# Substitutions in a minibinder against a Gordonibacter helix-turn-helix protein

The target is a helix-turn-helix protein from Gordonibacter.

Target sequence: MPEKSRQAKMLGKDPLVQLLARTFGENVRVLRESQHLTKKELADMVGSSRSHITDIEDGLIDADFSKVVKFARAFERPLDALLAPGGALHSLGENERG

Starting binder sequence: SLTPKERYKAIYRELYKEFNRILEEVLEAADRADTPEGRKALKEAKKKLLLLMQLMYIIVAAAKRGDYDAVERAAEEYLRKR

This is the structural model for those sequences.
């Protein structure tokens, strides 16, 4: 199934909710891989399961603010690195140059 | 004298600042969404956030493929419409 069709089934049809979930998942994946963490290791850090990390990274989870805070703390990055399109990559570029 | 990649980074930095301003606007409007004025403000702020996020995705994707002309075109189109 197309990725957007699966998002609609999991999240409903609100485009902003779909885009926020996709953005959070993409930023989580970028940060996890940059820190050389497996999905299981990240799950243990945030008190979750490997399968839930997979769903997050696939953009299928409408994360509430407390969940976003847990991930930001685990990665030691500001919240907007997790919420903005390209935020994780931007955060890595700013820190590694400075 | 900026390279195309350096211009992309400058564009992205300005959009990132705008993202934070609009996100804060959404959160402030949500705080008062029990009033008609707050609900209207929230709807308008969410619309702005959606449009900006769509632009940011276009720009990030273009930069990933090295198409910095597309970055410039998308940024110009956004500024023309606002």
């Amino acid at each position: 199934m197309p990725e957007k069709s699966r998002q609609a089934k999991m999240l409903g049809k609100d485009p902003l909710v779909q885009l926020l979930a996709r953005t959070f998942g993409e930023n989580v994946r970028v940060l996890r891989e940059s820190q050389h963490l497996t999905k299981k290791e990240l799950a243990d850090m945030v008190g979750s399961s490997r399968s839930h990390i997979t769903d997050i990274e696939d953009g299928l989870i409408d994360a509430d603010f407390s969940k976003v805070v847990k991930f930001a703390r685990a990665f030691e990055r500001p919240l907007d690195a997790l919420l903005a399109p390209g935020g994780a990559l931007h955060s890595l570029g700013e820190n590694e140059r400075g | 004298s900026l390279t195309p990649k350096e211009r992309y980074k400058a564009i992205y930095r300005e959009l990132y600042k705008e993202f934070n301003r609009i996100l804060e606007e959404v959160l402030e409007a949500a705080d008062r969404a029990d009033t008609p004025e707050g609900r209207k403000a929230l709807k308008e702020a969410k619309k702005k956030l959606l449009l900006l996020m769509q632009l940011m995705y276009i720009i990030v994707a273009a930069a990933k493929r090295g198409d910095y002309d597309a970055v410039e075109r998308a940024a110009e189109e956004y500024l023309r419409k606002r």

All structures and binding effects here are computed predictions that only experiments could confirm.

## Asp31→Leu and Met53→Arg

How does the starting binder respond to Asp31→Leu with Met53→Arg? The mutant scores far below it and cannot be placed reliably on the target. Met53, on the binder's second helix, rests against target Leu19, Leu20 and Pro85, while Asp31, on the first, makes no lasting contact. A charge on that nonpolar patch is the likelier problem, though the substitutions are not separated.

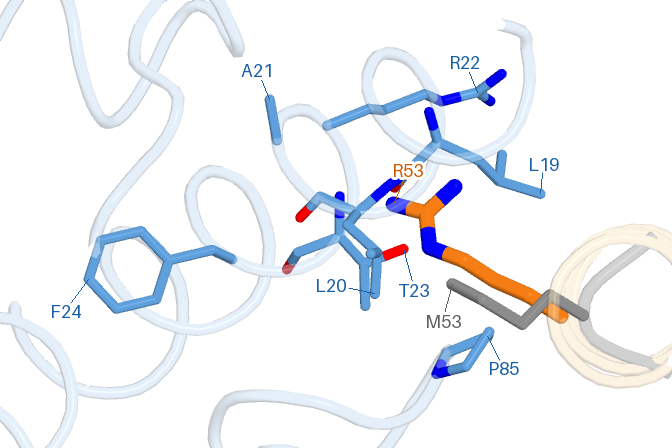
Met53→Arg, overlaid on the earlier pose near target Leu19, Leu20 and Pro85, with the old side chain gray, the new one orange and target residues blue. Here and below, any dashes link polar atoms that lie close in one sampled model; the text follows the consensus of the predictions, so the two can differ.

## Lys46→Phe

What does Lys46→Phe do in the second helix? This mutant scores below the start, which remains the working design. Both side chains lie against target Leu16, and binder Leu27 and Met53 gain contacts with target Phe65 and Thr23, respectively. These contacts do not explain the drop.

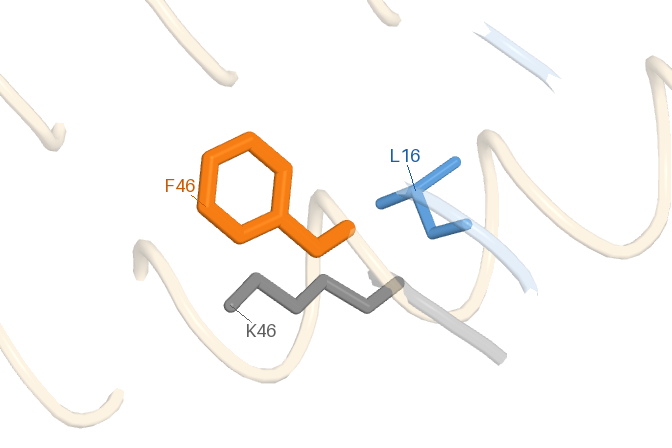
Lys46→Phe beside target Leu16.

## Phe19→Met and Leu49→Phe

What follows from pairing Phe19→Met with Leu49→Phe? A weaker binder is expected. Phe19, on the binder's first helix, covers target Leu83, Ala84 and Pro85, whereas methionine reaches only Ala84. On the second helix, position 49 trades target Leu16 for Leu20 and Leu83. Either change in packing could be responsible.

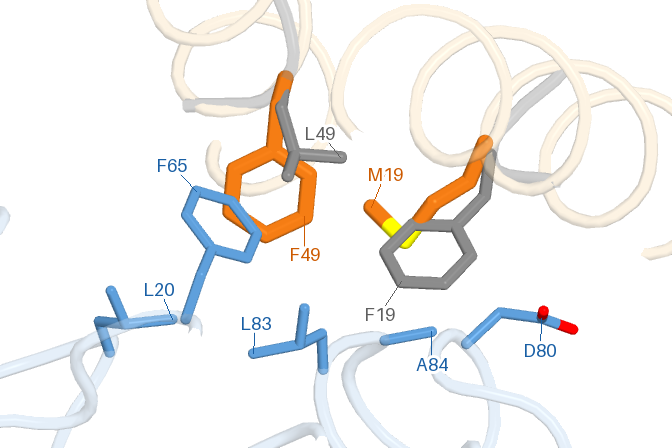
Phe19→Met and Leu49→Phe near target Leu20, Leu83 and Ala84, with the old binder overlaid on the new pose.

## Tyr16→Phe and Phe19→Tyr

What if Tyr16→Phe and Phe19→Tyr move a hydroxyl along the first helix? The mutant scores below the working design. Binder position 16 still touches target Asp80, Ala84 and His90 but loses its hydrogen bond to Asp80. Binder Tyr19 adds one to the backbone of target Leu83, which may not repay the cost of taking its hydroxyl out of water.

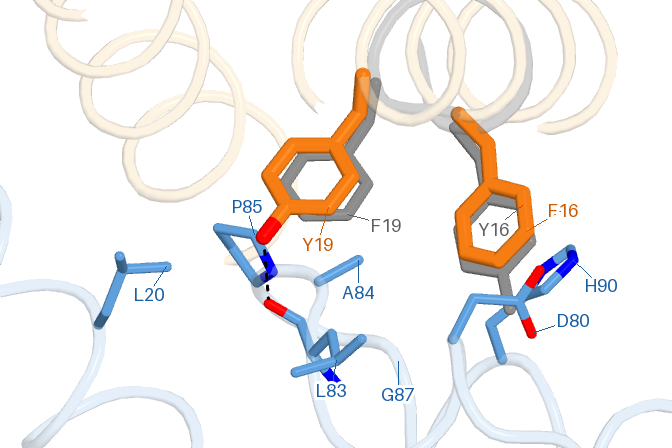
Tyr16→Phe and Phe19→Tyr with target Asp80, Leu83, Ala84, Pro85 and His90.

## Tyr16→His and Tyr57→Val

How do Tyr16→His and Tyr57→Val fare together? The mutant scores far above the start and becomes the working design. Binder His16 only touches target Asp80, without a hydrogen bond. On the second helix, Val57 keeps target Pro85 but gives up tyrosine's contacts with Leu19 and Arg22 and its hydrogen bonds to Thr23 and Glu26.

Meanwhile, binder Met53 reaches target Thr23, and binder Val60 reaches target Gly86. Removing the bulky ring at 57 may let this helix settle better.

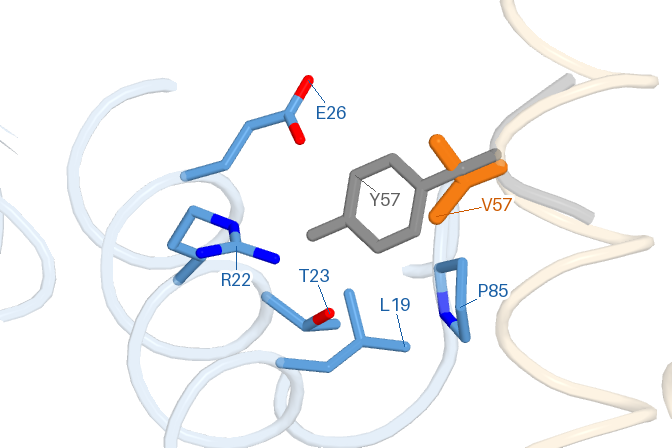
Tyr57→Val among target Leu19, Arg22, Thr23, Glu26 and Pro85.

## Leu50→Phe and Val57→Asn

Where do Leu50→Phe and Val57→Asn leave the binder? It is expected to be weaker than the working design. In the second helix, Phe50 retains leucine's contacts with target Pro15 and Leu16 and adds Leu19, while binder Asn57 still meets target Pro85. The ring may fit awkwardly, or the polar amide may suit proline poorly.

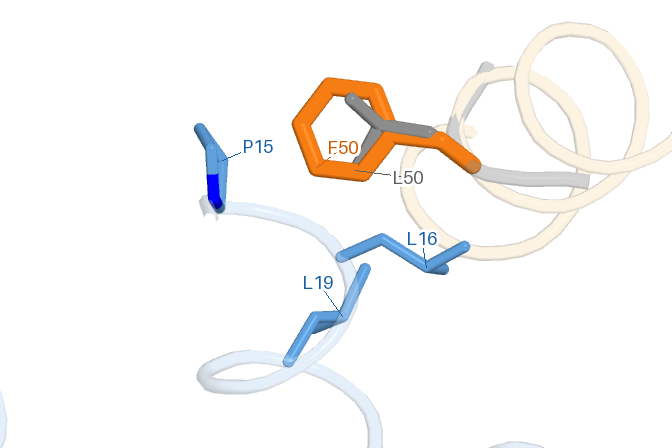
Leu50→Phe beside target Pro15, Leu16 and Leu19.

## Phe19→Arg and Lys46→Leu

What happens with Phe19→Arg and Lys46→Leu? The mutant scores far below the working design, and its position on the target is uncertain. Beforehand, binder Phe19 sits on target Leu83, Ala84 and Pro85, and binder Lys46 on target Leu16. Charged arginine is probably a poor match for the ring's nonpolar site, although losing the lysine may contribute.

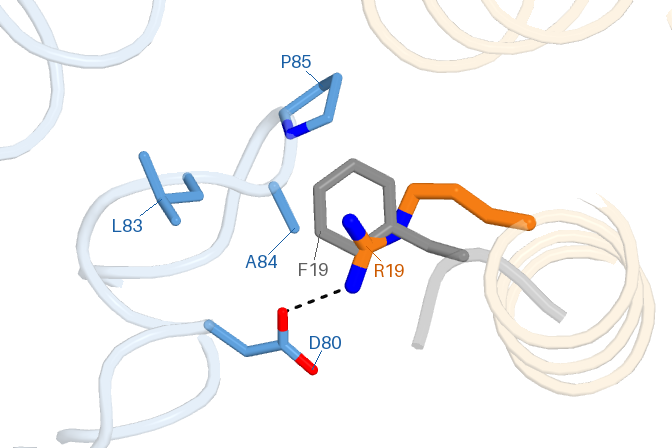
Phe19→Arg with target Asp80, Leu83, Ala84 and Pro85.

## Leu50→Gly and Val57→Tyr

What comes of combining Leu50→Gly with Val57→Tyr? A much weaker binder is expected. Glycine loses the packing on target Pro15 and Leu16, only grazes Leu19, and tends to loosen helices. Binder Tyr57 again touches target Leu19 and hydrogen-bonds to Thr23. Lost packing at 50 and restored bulk at 57 could both count.

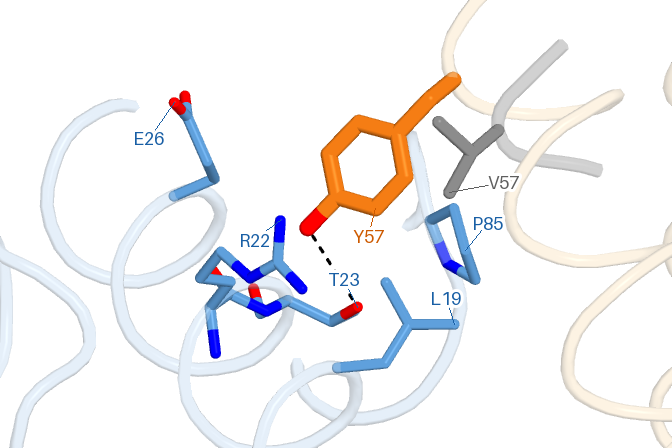
Val57→Tyr near target Leu19, Thr23 and Pro85.

## His16→Tyr and Glu24→Arg

How does the binder take His16→Tyr with Glu24→Arg? The mutant scores above the working design, and both substitutions carry forward. Binder Tyr16 hydrogen-bonds to target Asp80 and the Ala81 backbone, and regains Ala84 and His90. Nearby, binder Tyr12 bonds to the target Gly86 backbone and binder Asn20 leans on target Asp80, while binder Phe19 leaves target Pro85.

Tyrosine's wider reach is a plausible cause. Position 24, also on the first helix, has no steady contact either way, but its charge reversal could matter too.

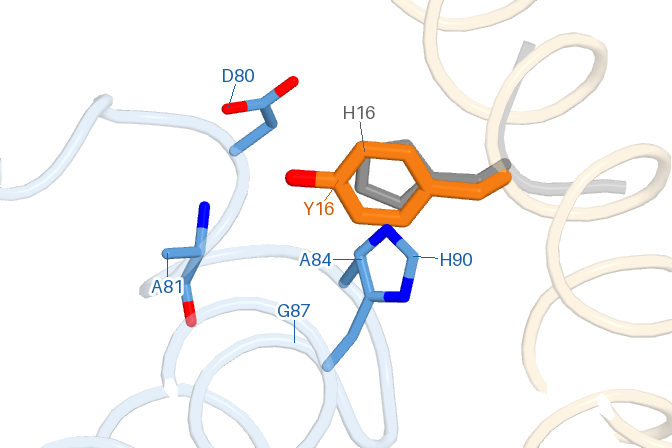
His16→Tyr with target Asp80, Ala81, Ala84 and His90.

## Asn20→Gly

What is the effect of Asn20→Gly in the first helix? The mutant is expected to be a stronger binder and becomes the working design. Asparagine touches and hydrogen-bonds to target Asp80, whereas glycine hardly reaches it, and binder Tyr16 loses its own bond to Asp80. The contacts offer no clear explanation, though that carboxylate may be better left open to water.

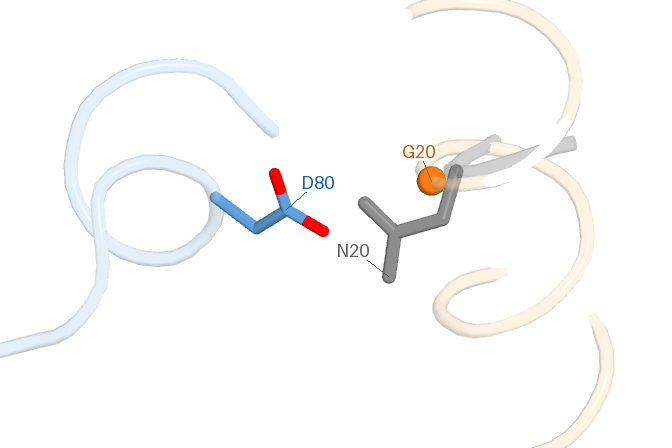
Asn20→Gly beside target Asp80.

## Leu50→Val

Does Leu50→Val change the prediction? Yes, it scores below the working design. Valine keeps target Pro15 and Leu16 and adds Leu19, and binder Phe19 regains target Pro85, but binder Met53 loses target Thr23. Leucine's shape may seat the helix best, consistent with the phenylalanine and glycine mutants here.

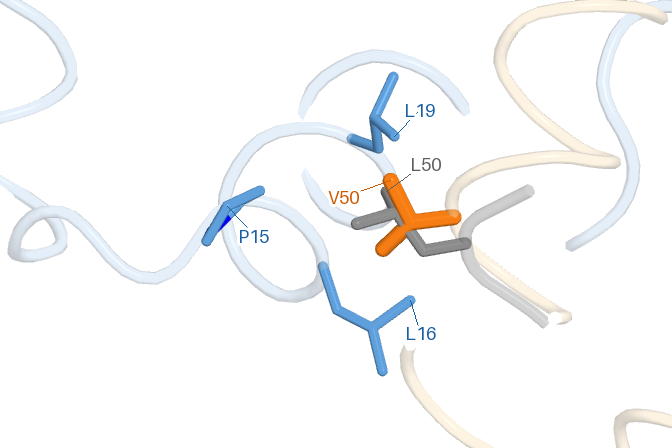
Leu50→Val against target Pro15, Leu16 and Leu19.

## Tyr12→Trp

What does Tyr12→Trp bring to the first helix? It scores about level with the working design and is not adopted. Tryptophan keeps the hydrogen bond to the target Pro85 backbone and the contact with His90, and trades the bond to Gly87 for packing against Gly86 and Gly87. Binder Tyr8 picks up target His90 as binder Tyr16 releases it, so gains and losses may cancel.

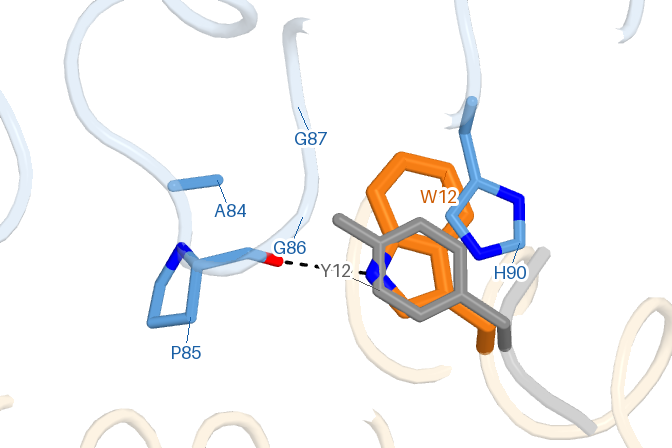
Tyr12→Trp near target Pro85, Gly86, Gly87 and His90.

## Phe19→Tyr and Leu50→Val

How do Phe19→Tyr and Leu50→Val act together? The pair scores far below the working design. Binder Tyr19 bonds to the target Leu83 backbone and adds Pro85, and binder Val50 adds target Leu19. However, binder Tyr12 and Tyr16 lose their bonds to the backbones of target Gly87 and Ala81, and binder Met53 loses target Thr23, suggesting a poorer fit across both helices.

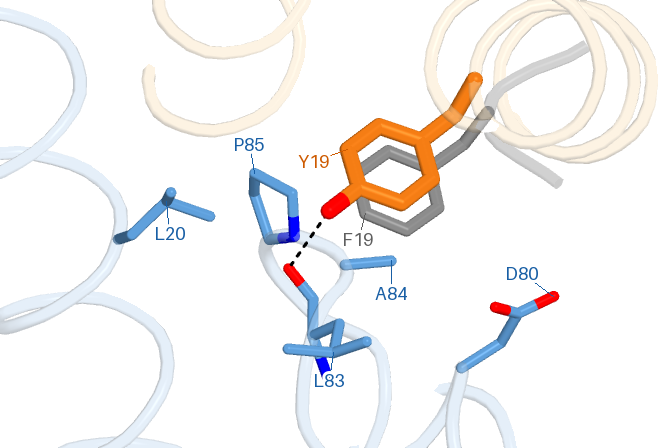
Phe19→Tyr beside target Leu83, Ala84 and Pro85.

## Tyr16→Gln and Phe19→Pro

What about Tyr16→Gln with Phe19→Pro? This mutant is expected to be a weaker binder. Glutamine merely brushes target Asp80, Ala84 and His90 and lacks the bond to Ala81. Proline keeps target Ala84, loses Leu83 and may distort the binder's helix. A new contact between binder Leu23 and target Phe65 apparently cannot make up for both rings.

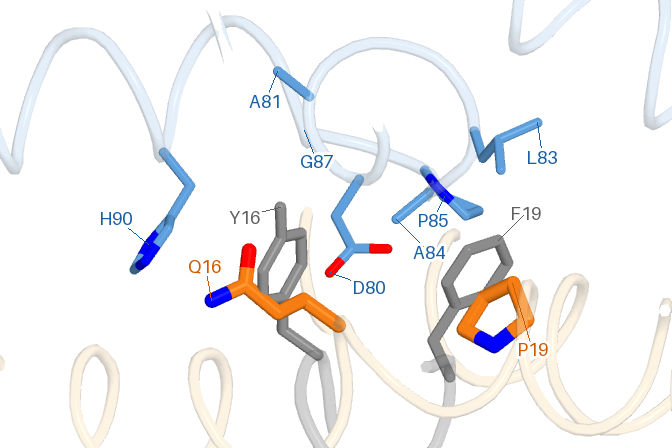
Tyr16→Gln and Phe19→Pro with target Asp80, Ala81, Leu83, Ala84 and His90.

## Lys46→Arg and Met53→Phe

How does a mutant with Lys46→Arg and Met53→Phe compare? It scores far below the working design. Arginine keeps target Leu16 and adds a salt bridge to Asp14, while phenylalanine meets target Leu19, Leu20, Thr23 and Pro85 just as methionine does. The contacts leave the drop unexplained. A rigid ring may fit less well than flexible methionine, but neither substitution is tested alone.

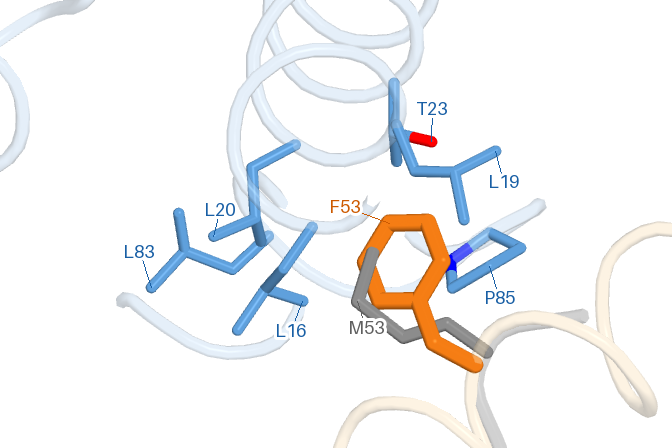
Met53→Phe among target Leu19, Leu20, Thr23 and Pro85.

## Tyr12→His and Val60→Ile

Do Tyr12→His and Val60→Ile alter the outlook? The mutant scores about the same, and the working design stays. Histidine preserves the bond to the target Pro85 backbone and the His90 contact, loses the Gly87 bond and touches Gly86. Second-helix position 60 shifts from target Gly86 to Pro85. Binder Tyr16 and Phe19 gain target Gly87 and Pro85, respectively, perhaps offsetting the lost bond.

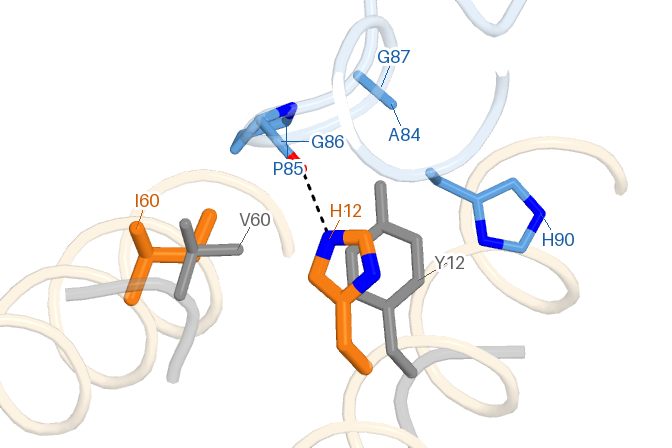
Tyr12→His and Val60→Ile near target Pro85, Gly86, Gly87 and His90.

## Phe19→Tyr

What does Phe19→Tyr do alone? It is expected to give a much weaker binder. The ring keeps target Leu83 and Ala84, adds Pro85 and hydrogen-bonds to the Leu83 backbone, so lost contacts are not the explanation. The only chemical difference is a hydroxyl, which may be costly to bury or too tight a fit here.

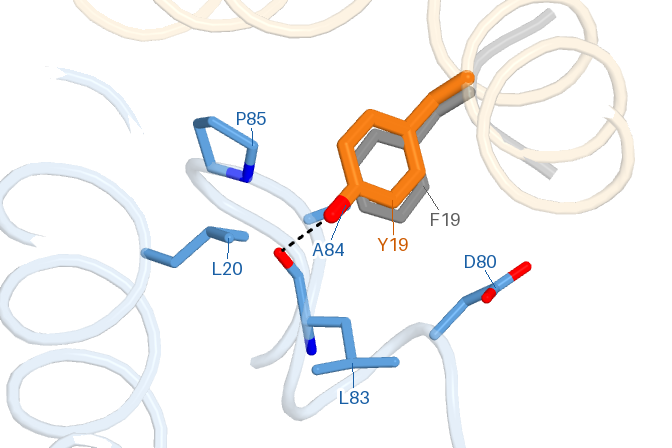
Phe19→Tyr with target Leu20, Leu83, Ala84 and Pro85.

## Val57→Thr

Where does Val57→Thr stand? It scores roughly even with the working design, which keeps valine. Valine rests on target Pro85, while threonine only skims Pro85 and Leu19. Their similar shapes suggest that a compact, branched side chain matters more here than close contact.

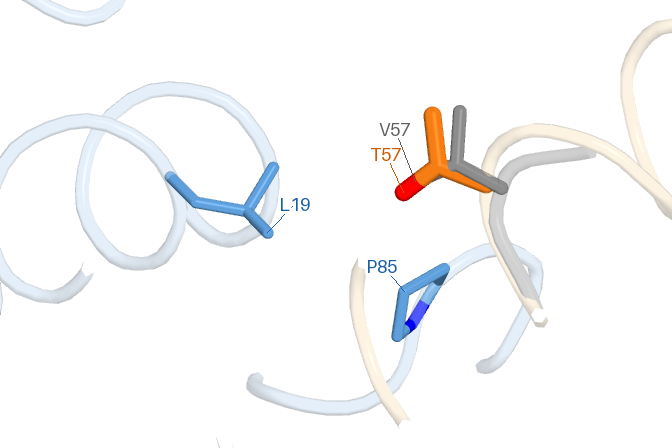
Val57→Thr beside target Leu19 and Pro85.

## The resulting design and the target's preferences

The best design in the series carries Asn20→Gly, Glu24→Arg and Tyr57→Val, and scores far above the start.

Final sequence: SLTPKERYKAIYRELYKEFGRILREVLEAADRADTPEGRKALKEAKKKLLLLMQLMVIIVAAAKRGDYDAVERAAEEYLRKR

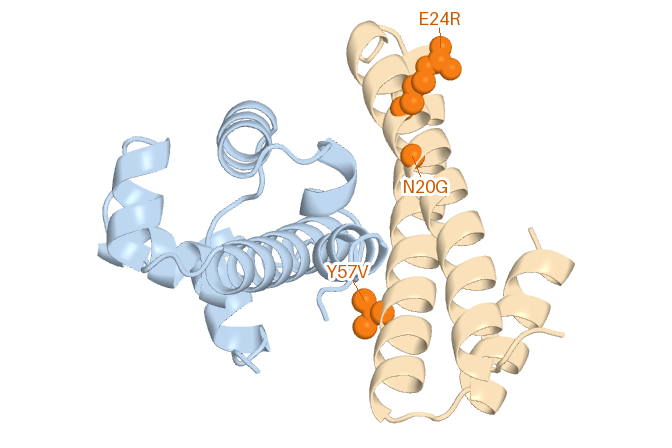
The final complex, with the target pale blue, the binder pale orange and side chains that differ from the start as orange spheres.

On the binder's first helix, the predictions favor aromatic side chains facing the target stretch from Asp80 to His90. Binder position 19 does best with phenylalanine, and position 16 with tyrosine, though 16 is only varied in pairs. Position 12 accepts tyrosine, tryptophan or histidine, each able to bond to the target Pro85 backbone. Glycine is preferred over asparagine at 20.

On the second helix, they favor Lys46, Leu50 and Met53 against the target patch around Leu16 and Leu19, with compact valine or threonine at 57 near target Pro85. Binder Leu23, Leu49, Met56 and Val60 complete the nonpolar face.

The predictions argue against tyrosine at 19, phenylalanine at 46 and valine at 50. Paired substitutions also cast doubt on arginine at 19 or 53, glycine at 50 and large rings at 53 or 57. Overall, they favor well-fitted nonpolar packing over extra hydrogen bonds or salt bridges.